Mutating an antibody Fv against the AMED_5909 family protein from Allokutzneria

The starting design was an antibody Fv lying across a largely helical surface of its target, an AMED_5909 family protein from Allokutzneria. Binding was never measured, and every structure and outcome here is a computer prediction.

Target sequence: MRVTTWSQAMGVRTLRDAHEAVRQLRPAPDAPLRDWRDFHERSAAVYTQVADVDRGHHHEALYWVNRDTERAHDFAQLIDRAIRGPR

Starting design: VH: QVQLLESGGKLVKPGGSLRLSCAASGFTISTSKMIWIRQAPGKGLEWISYIGYINGEKIYADSLMGRFTISRDNAKNSLYLQMNSLRTEDTAVYYCARGGVKPLRPSEGDEDLFHWGQGTLVTVSS VL: DIVMTQSPLSLPVTPGEPASISCRSSQSLEDPHDEQDLEWYLQKPGQSPQLLIYLASIRYSGVPDRFSGSGSGTDFTLKISRVEAEDAGVYYCMQDIFFPWTFGGGTKVEIK

A model of the two together, with the target as the first chain:
């Protein structure tokens, strides 16, 4: 399944399709930190929606919600460090 | 300069209790993932506990059988490990560590990632 | 629990020669974001562990470029291109994607 927008990704109904959609929407390796933070925030929303509709994988989807949420906050810290500097 | 200093390790009899402290400086403990790891004499490393910074979630190794509690005091910038019902197999050096934030590339800075303290020795013996 | 199996357990090395340490996980460490949450540590005698590699392949700041990490899924390798005397100690891999976080059993590198 080809996914090119987050609107399409929010329409997936299985954990497997969520994984594939998230993989296809991953930023380039050299993308700005804000793009990576936004990616993880939006990825968490996809898994949150899938946790409700793919009931056989409810707990696995929630695991990925939590991972993405933590990683989004990690990138927010990296952004804050870049603004303030290492000192 | 990030520093972590564990304290409170001592000789305790089986069945006893002990609280370890980890004083943090150079960073704010409330916005960091914090970890306890132990190493029995002559043995490898064992992760034992984690406390997150988003919701303060606490996770423990199953091997602890619910006997240990991780906590932090943000005002004192300190991490704690309360150990109850101690057994001889709990004898180890206990390290606290900052989990850190992993960048995707070195240019974003990784200097504070996975900083460990020097450890404090807990001996459980009759 | 994910079991991390290291080999060899002991690795005597002549200075200037390469060394290779293997770490194998009992299940894949790959996630949908293509991150490999695997770390390599060195513990020198009498010291706390020191980070060498994070995310399987990223060298920590200040670690010499003779150290490199590679691998994905279940098979990971730490290589030292030319071993030096200060590289002696016990090397550990660790996964920190799934709780409980687990370490390998260690590889003791000794300089002959």
């Amino acid at each position: 399944m080809r996914v090119t927008t987050w609107s399409q990704a929010m329409g997936v109904r299985t954990l497997r399709d969520a994984h594939e959609a998230v993989r296809q929407l991953r930023p380039a390796p050299d993308a700005p930190l804000r793009d990576w933070r936004d990616f993880h925030e939006r990825s968490a929303a996809v898994y949150t929606q899938v946790a409700d509709v793919d009931r056989g994988h409810h707990h696995e989807a929630l695991y990925w919600v939590n991972r993405d949420t933590e990683r989004a906050h990690d990138f927010a810290q990296l952004i804050d460090r870049a603004i303030r500097g290492p000192r | 300069q990030v520093q972590l200093l564990e304290s409170g390790g001592k000789l305790v009899k089986p069945g006893g209790s002990l609280r370890l402290s980890c004083a943090a400086s150079g960073f704010t403990i409330s916005t960091s993932k914090m970890i306890w790891i132990r190493q029995a004499p002559g043995k490898g490393l064992e992760w034992i506990s984690y406390i997150g910074y988003i919701n303060g979630e606490k996770i423990y190794a199953d091997s602890l059988m619910g006997r240990f509690t991780i906590s932090r005091d943000n005002a004192k910038n300190s991490l704690y490990l309360q150990m109850n019902s101690l057994r001889t197999e709990d004898t180890a050096v206990y390290y606290c560590a900052r989990g850190g934030v992993k960048p995707l590339r070195p240019s974003e800075g990784d200097e504070d990632l996975f900083h460990w303290g020097q450890g404090t020795l807990v001996t459980v013996s009759s | 629990d994910i079991v991390m199996t290291q080999s060899p357990l002991s690795l005597p090395v002549t200075p200037g020669e390469p060394a290779s340490i293997s770490c194998r996980s009992s299940q894949s460490l790959e996630d949908p974001h293509d991150e490999q949450d695997l770390e390599w540590y060195l513990q020198k005698p009498g010291q706390s562990p020191q980070l060498l590699i994070y995310l399987a392949s990223i060298r920590y700041s200040g670690v010499p470029d003779r150290f490199s990490g590679s691998g994905s899924g279940t098979d990971f390798t730490l290589k030292i291109s030319r071993v030096e005397a200060e590289d002696a100690g016990v090397y550990y891999c660790m996964q920190d994607i799934f709780f409980p976080w687990t370490f390998g059993g260690g590889t003791k590198v000794e300089i002959k």

Numbering is sequential along each chain. Binder residues are marked VH or VL, and unmarked residues belong to the target.

VH Lys33, VH Tyr50 and VH Tyr53 engaged the acidic pair Glu70 and Asp74. In CDR-H3, VH Val101 lay against Asp74 and Leu78, and VH Leu104 against Trp36 and Phe75. CDR-L1 and CDR-L3 covered Tyr63 and Trp64, while CDR-L1 carboxylates paired with Arg67 and Arg71. Each trial mutated the best design so far, called the incumbent.

1. VH E108S with VL D37L and VL F98W underperformed the starting design by a wide margin in silico. VH Ser108 lost Leu33, and VL Leu37 could not keep the aspartate's salt bridge to Arg67. VL Trp98 reached beyond Tyr63 to Glu60 and Trp64, but this broader contact apparently did not offset the losses.

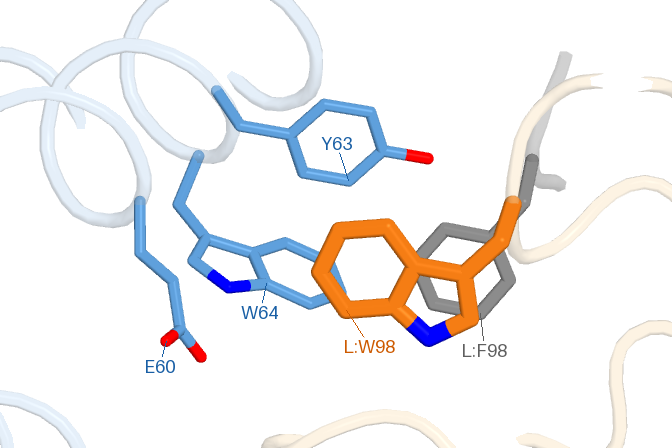
VL F98W beside Glu60, Tyr63 and Trp64, with the old side chain gray, the new one orange and target residues blue. Only one of the repeated predictions is pictured each time, with dashes for its possible hydrogen bonds; the text follows the consensus of the predictions, so the two can differ.

2. VH E108Y and VL D37Y came out about level with the incumbent. VH Tyr108 kept Leu33, while VL Tyr37 traded the Arg67 salt bridge for packing and a hydrogen bond with Arg71. The pose shifted and VH Glu57 picked up Arg67, perhaps compensating.

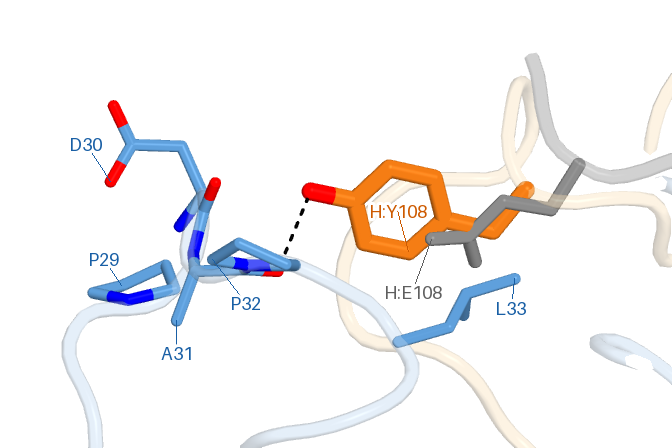
VH E108Y beside the target stretch from Pro29 to Leu33.

3. VH I54V and VL D34I made little difference. In CDR-H2, the smaller valine still covered Glu70 and His73. VL Ile34 rested on Arg23 and Arg26, where the aspartate had only grazed Arg26, without evident benefit.

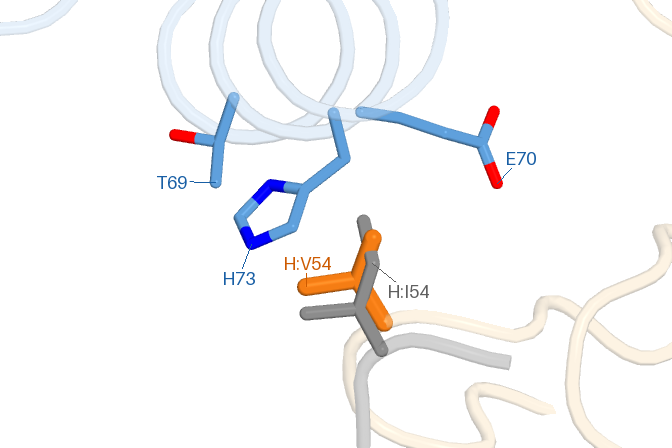
VH I54V near Thr69, Glu70 and His73.

4. With VH I54L and VH K102D, the design underperformed badly in silico. VH Ile54 had touched Glu70 and His73, and the backbone of VH Lys102 had hydrogen-bonded to Arg71. The mutant could not be placed reliably, so blaming the charge reversal in CDR-H3 remains a guess.

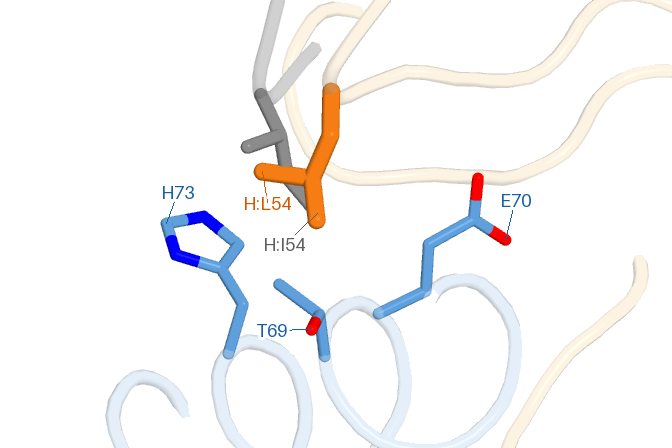
VH I54L with Thr69, Glu70 and His73.

5. VH K102Q and VH G109Y also underperformed heavily in silico. These positions lost their backbone hydrogen bonds to Arg71 and Arg81, respectively, and VH Tyr109 lay against Arg71 and Asp74. The Fv shifted, parting VH Lys33 from its salt bridge with Asp74, possibly to accommodate a ring where glycine had been.

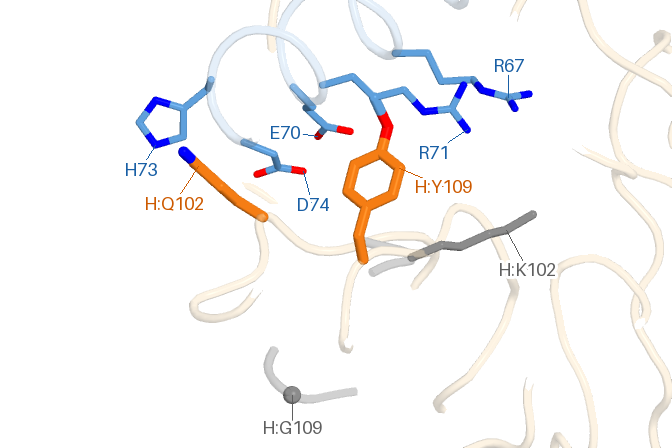
VH G109Y and VH K102Q near Arg71 and Asp74, with the old binder laid onto the new pose.

6. The combination of VH Y53I, VH V101I and VL P32G underperformed in silico. VH Tyr53 had packed against His73 and Gln77 and hydrogen-bonded to Asp74; isoleucine merely brushed His73. VL Gly32 gave up the proline's packing against His19 and Trp64. VH Ile101 added Gln77, probably too little to replace both rings.

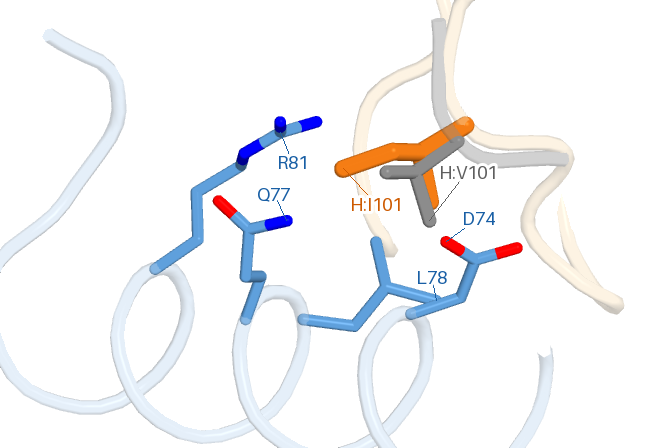
VH V101I among Asp74, Gln77, Leu78 and Arg81.

7. VH L104W and VL I97V underperformed the incumbent in silico. The tryptophan kept Trp36 and Phe75 and added Pro29, Asp30 and Leu33, while VL Val97 exchanged packing against Arg67 for a backbone hydrogen bond. The cost may have arisen elsewhere: VL Phe98 left Tyr63, and VH Lys33 approached the similarly charged Arg71.

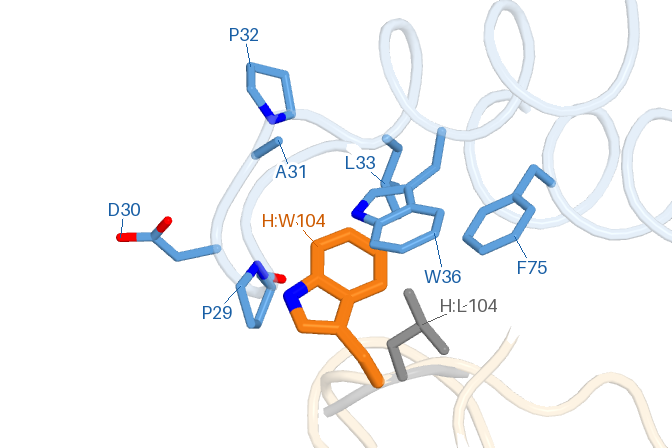
VH L104W with Pro29, Leu33, Trp36 and Phe75.

8. VH K102L, VL D31G and VL I97F underperformed severely in silico. The original residues had supplied backbone hydrogen bonds to Arg71 and Tyr63, and VL Asp31 had contacted Trp64 and Arg67. No dependable pose emerged to explain the drop, although VH Lys102 had again been replaced.

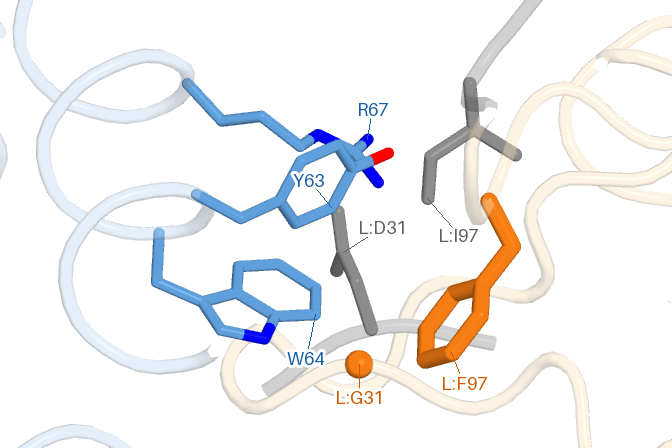
VL I97F and VL D31G beside Tyr63, Trp64 and Arg67.

9. VL D31L and VL F98L roughly matched the incumbent. The leucines preserved packing against Trp64 and Tyr63, respectively. The salt bridge from VL Asp31 to Arg67 disappeared, suggesting that it was dispensable while the packing remained.

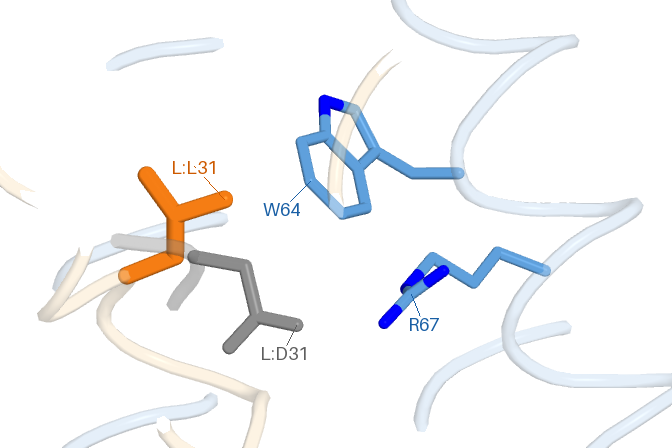
VL D31L next to Trp64 and Arg67.

10. VH E108D and VL E35F outperformed the starting design in silico, giving a new incumbent. The shorter VH Asp108 still touched Leu33. In CDR-L1, VL Phe35 replaced a salt bridge to Arg71 with packing against Trp36 and Arg71. An aromatic ring suits both an indole and a flat guanidinium group, a plausible source of the gain, though neither mutation was tested alone.

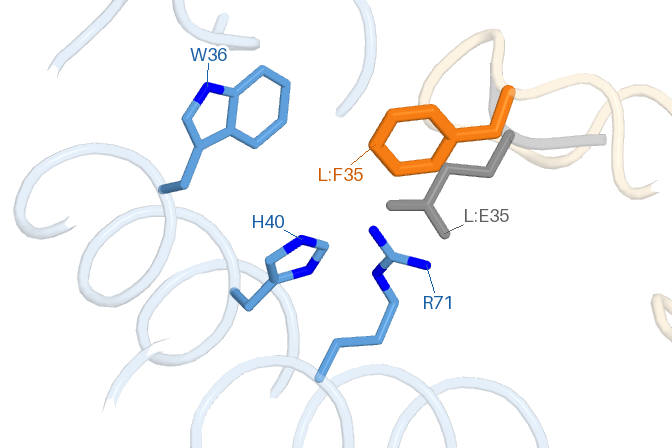
VL E35F with Trp36, His40 and Arg71.

11. Adding VH K33R, VH I54M and VH V101Y left performance essentially unchanged. VH Arg33 formed salt bridges with both Glu70 and Asp74, where the incumbent's lysine bridged only Asp74. The methionine and tyrosine kept their predecessors' partners, and VH Tyr53 lost a hydrogen bond to the Asp74 backbone, perhaps cancelling any gain.

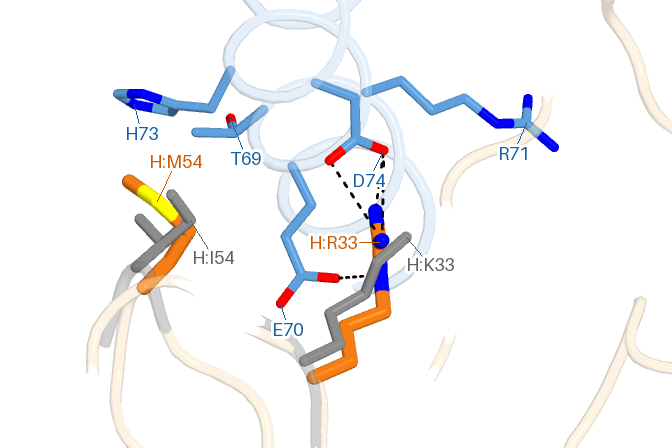
VH I54M and VH K33R near Glu70, His73 and Asp74.

12. Together, VH R105N, VH E111V and VL D34G outperformed the incumbent in silico and were carried forward. VH Asn105 lost faint contacts with Asp30 and Ala31, VH Val111 lost a salt bridge to Arg81, and VL Gly34 lost one to Arg26. These contacts do not explain the improvement; glycine may have eased the CDR-L1 backbone.

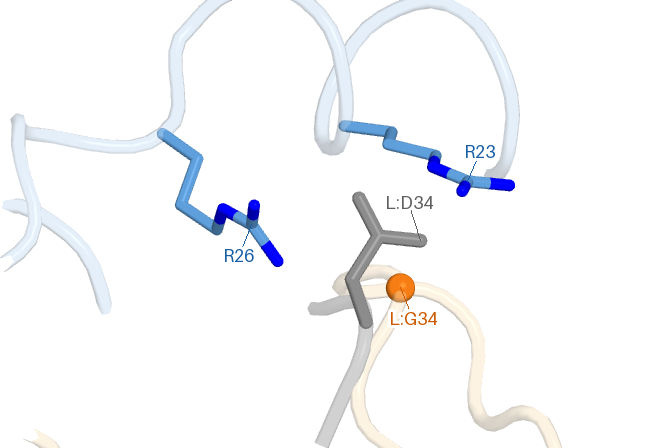
VL D34G beside Arg23 and Arg26.

13. VH E57D with VL D31E performed on a par with the incumbent. Shortening VH Glu57 removed both an attraction to Arg67 and a close approach to the acidic Glu70. VL Asp31 by now paired with Arg71, and the longer glutamate reached Arg67 too, so the changes may have balanced.

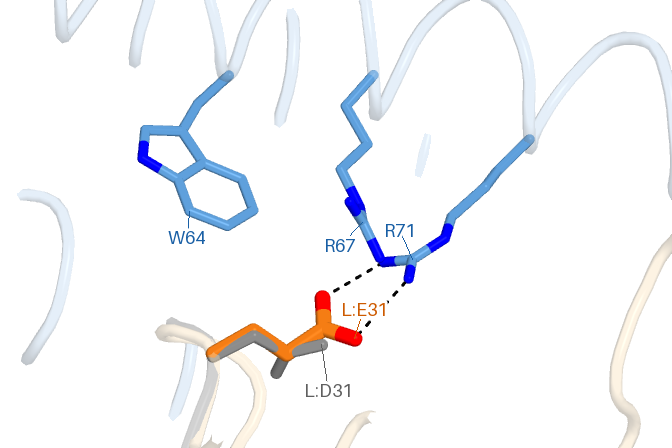
VL D31E with Trp64, Arg67 and Arg71.

14. A design carrying VH Y53R, VH L104V and VL I97F underperformed in silico. VH Arg53 gained salt bridges to Glu70 and Asp74 but lacked the tyrosine's hydrogen bond to Gln77, and VH Thr31 lost its backbone bond there too. VH Val104 retained Pro29 and Trp36. VL Phe97 took up Trp64 as VL Phe98 left it. The new contacts may simply have displaced better ones.

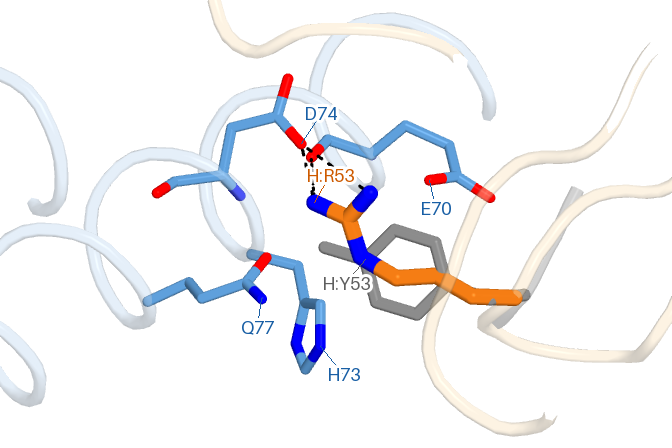
VH Y53R among Glu70, His73, Asp74 and Gln77.

15. VH L104P, VL F35L and VL I97L likewise underperformed in silico. VH Pro104 retained Pro29 and Trp36, and VL Leu97 gained Trp64 as VL Asp31 lost it. VL Phe35 had rested on Arg26 and Trp36, whereas leucine scarcely reached Arg26, making the missing ring a reasonable suspect.

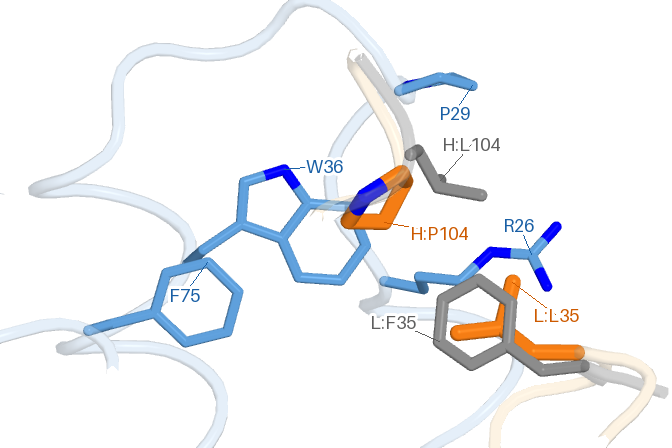
VH L104P and VL F35L with Arg26, Pro29, Trp36 and Phe75.

16. VH G26L, VH I54V and VH L104P outperformed the incumbent in silico and were kept. In CDR-H1, VH Leu26 made only a glancing new contact with Arg87, while in CDR-H2 VH Val54 retained Glu70 and His73. VH Pro104 added Phe75 to Pro29 and Trp36, and VH Asn105 settled against Asp30. Proline may have steadied CDR-H3, but it also appeared in trial 15, so any benefit depended on, or could be outweighed by, accompanying mutations.

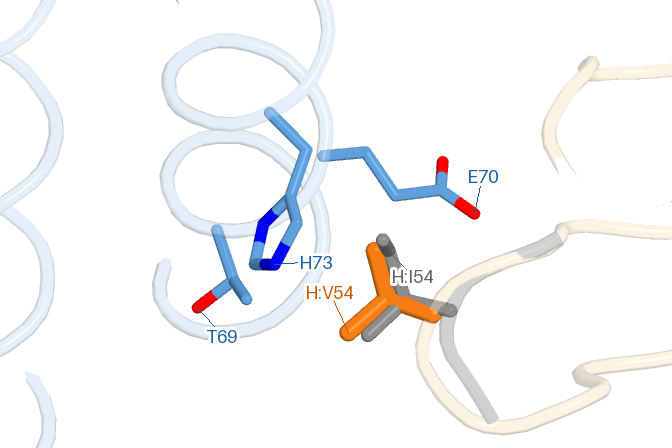
VH I54V alongside Thr69, Glu70 and His73.

The best design came from trial 16. It had a confidently predicted interface and far outperformed the start in silico, carrying VH G26L, I54V, L104P, R105N, E108D and E111V, plus VL D34G and E35F.

Final design: VH: QVQLLESGGKLVKPGGSLRLSCAASLFTISTSKMIWIRQAPGKGLEWISYIGYVNGEKIYADSLMGRFTISRDNAKNSLYLQMNSLRTEDTAVYYCARGGVKPPNPSDGDVDLFHWGQGTLVTVSS VL: DIVMTQSPLSLPVTPGEPASISCRSSQSLEDPHGFQDLEWYLQKPGQSPQLLIYLASIRYSGVPDRFSGSGSGTDFTLKISRVEAEDAGVYYCMQDIFFPWTFGGGTKVEIK

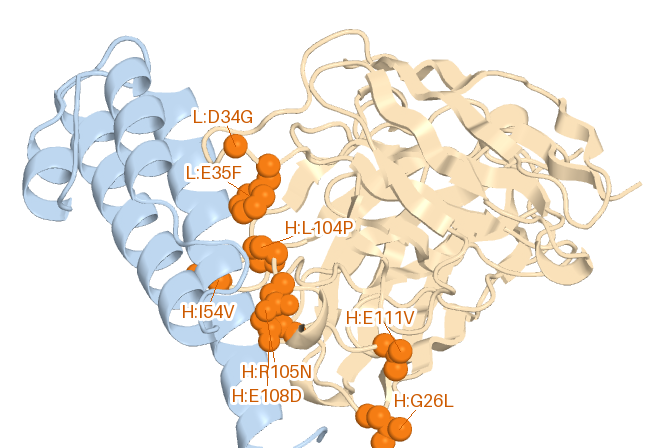
The final complex, with the target pale blue, the binder pale orange and side chains that differ from the start as orange spheres.

Against this target, the predictions favored polar partners for Glu70, Asp74 and Gln77: a positive side chain at VH 33 and hydrogen bonding from VH Thr31, VH Tyr50 and VH Tyr53. Around Trp36 they favored an aromatic ring at VL 35 and a compact nonpolar residue at VH 104, proline in the best design. Tyr63 and Trp64 were covered by nonpolar packing from VL Pro32 and VL Phe98, with leucine tolerated at the latter position.

The predictions argued against replacing VH Lys102, since every such design fell far behind, and more mildly against replacing VH Tyr53 or VL Ile97, although none was mutated alone. Extra bulk and extra salt bridges were unreliable guides, as designs could improve while shedding charge pairs with the target's arginines.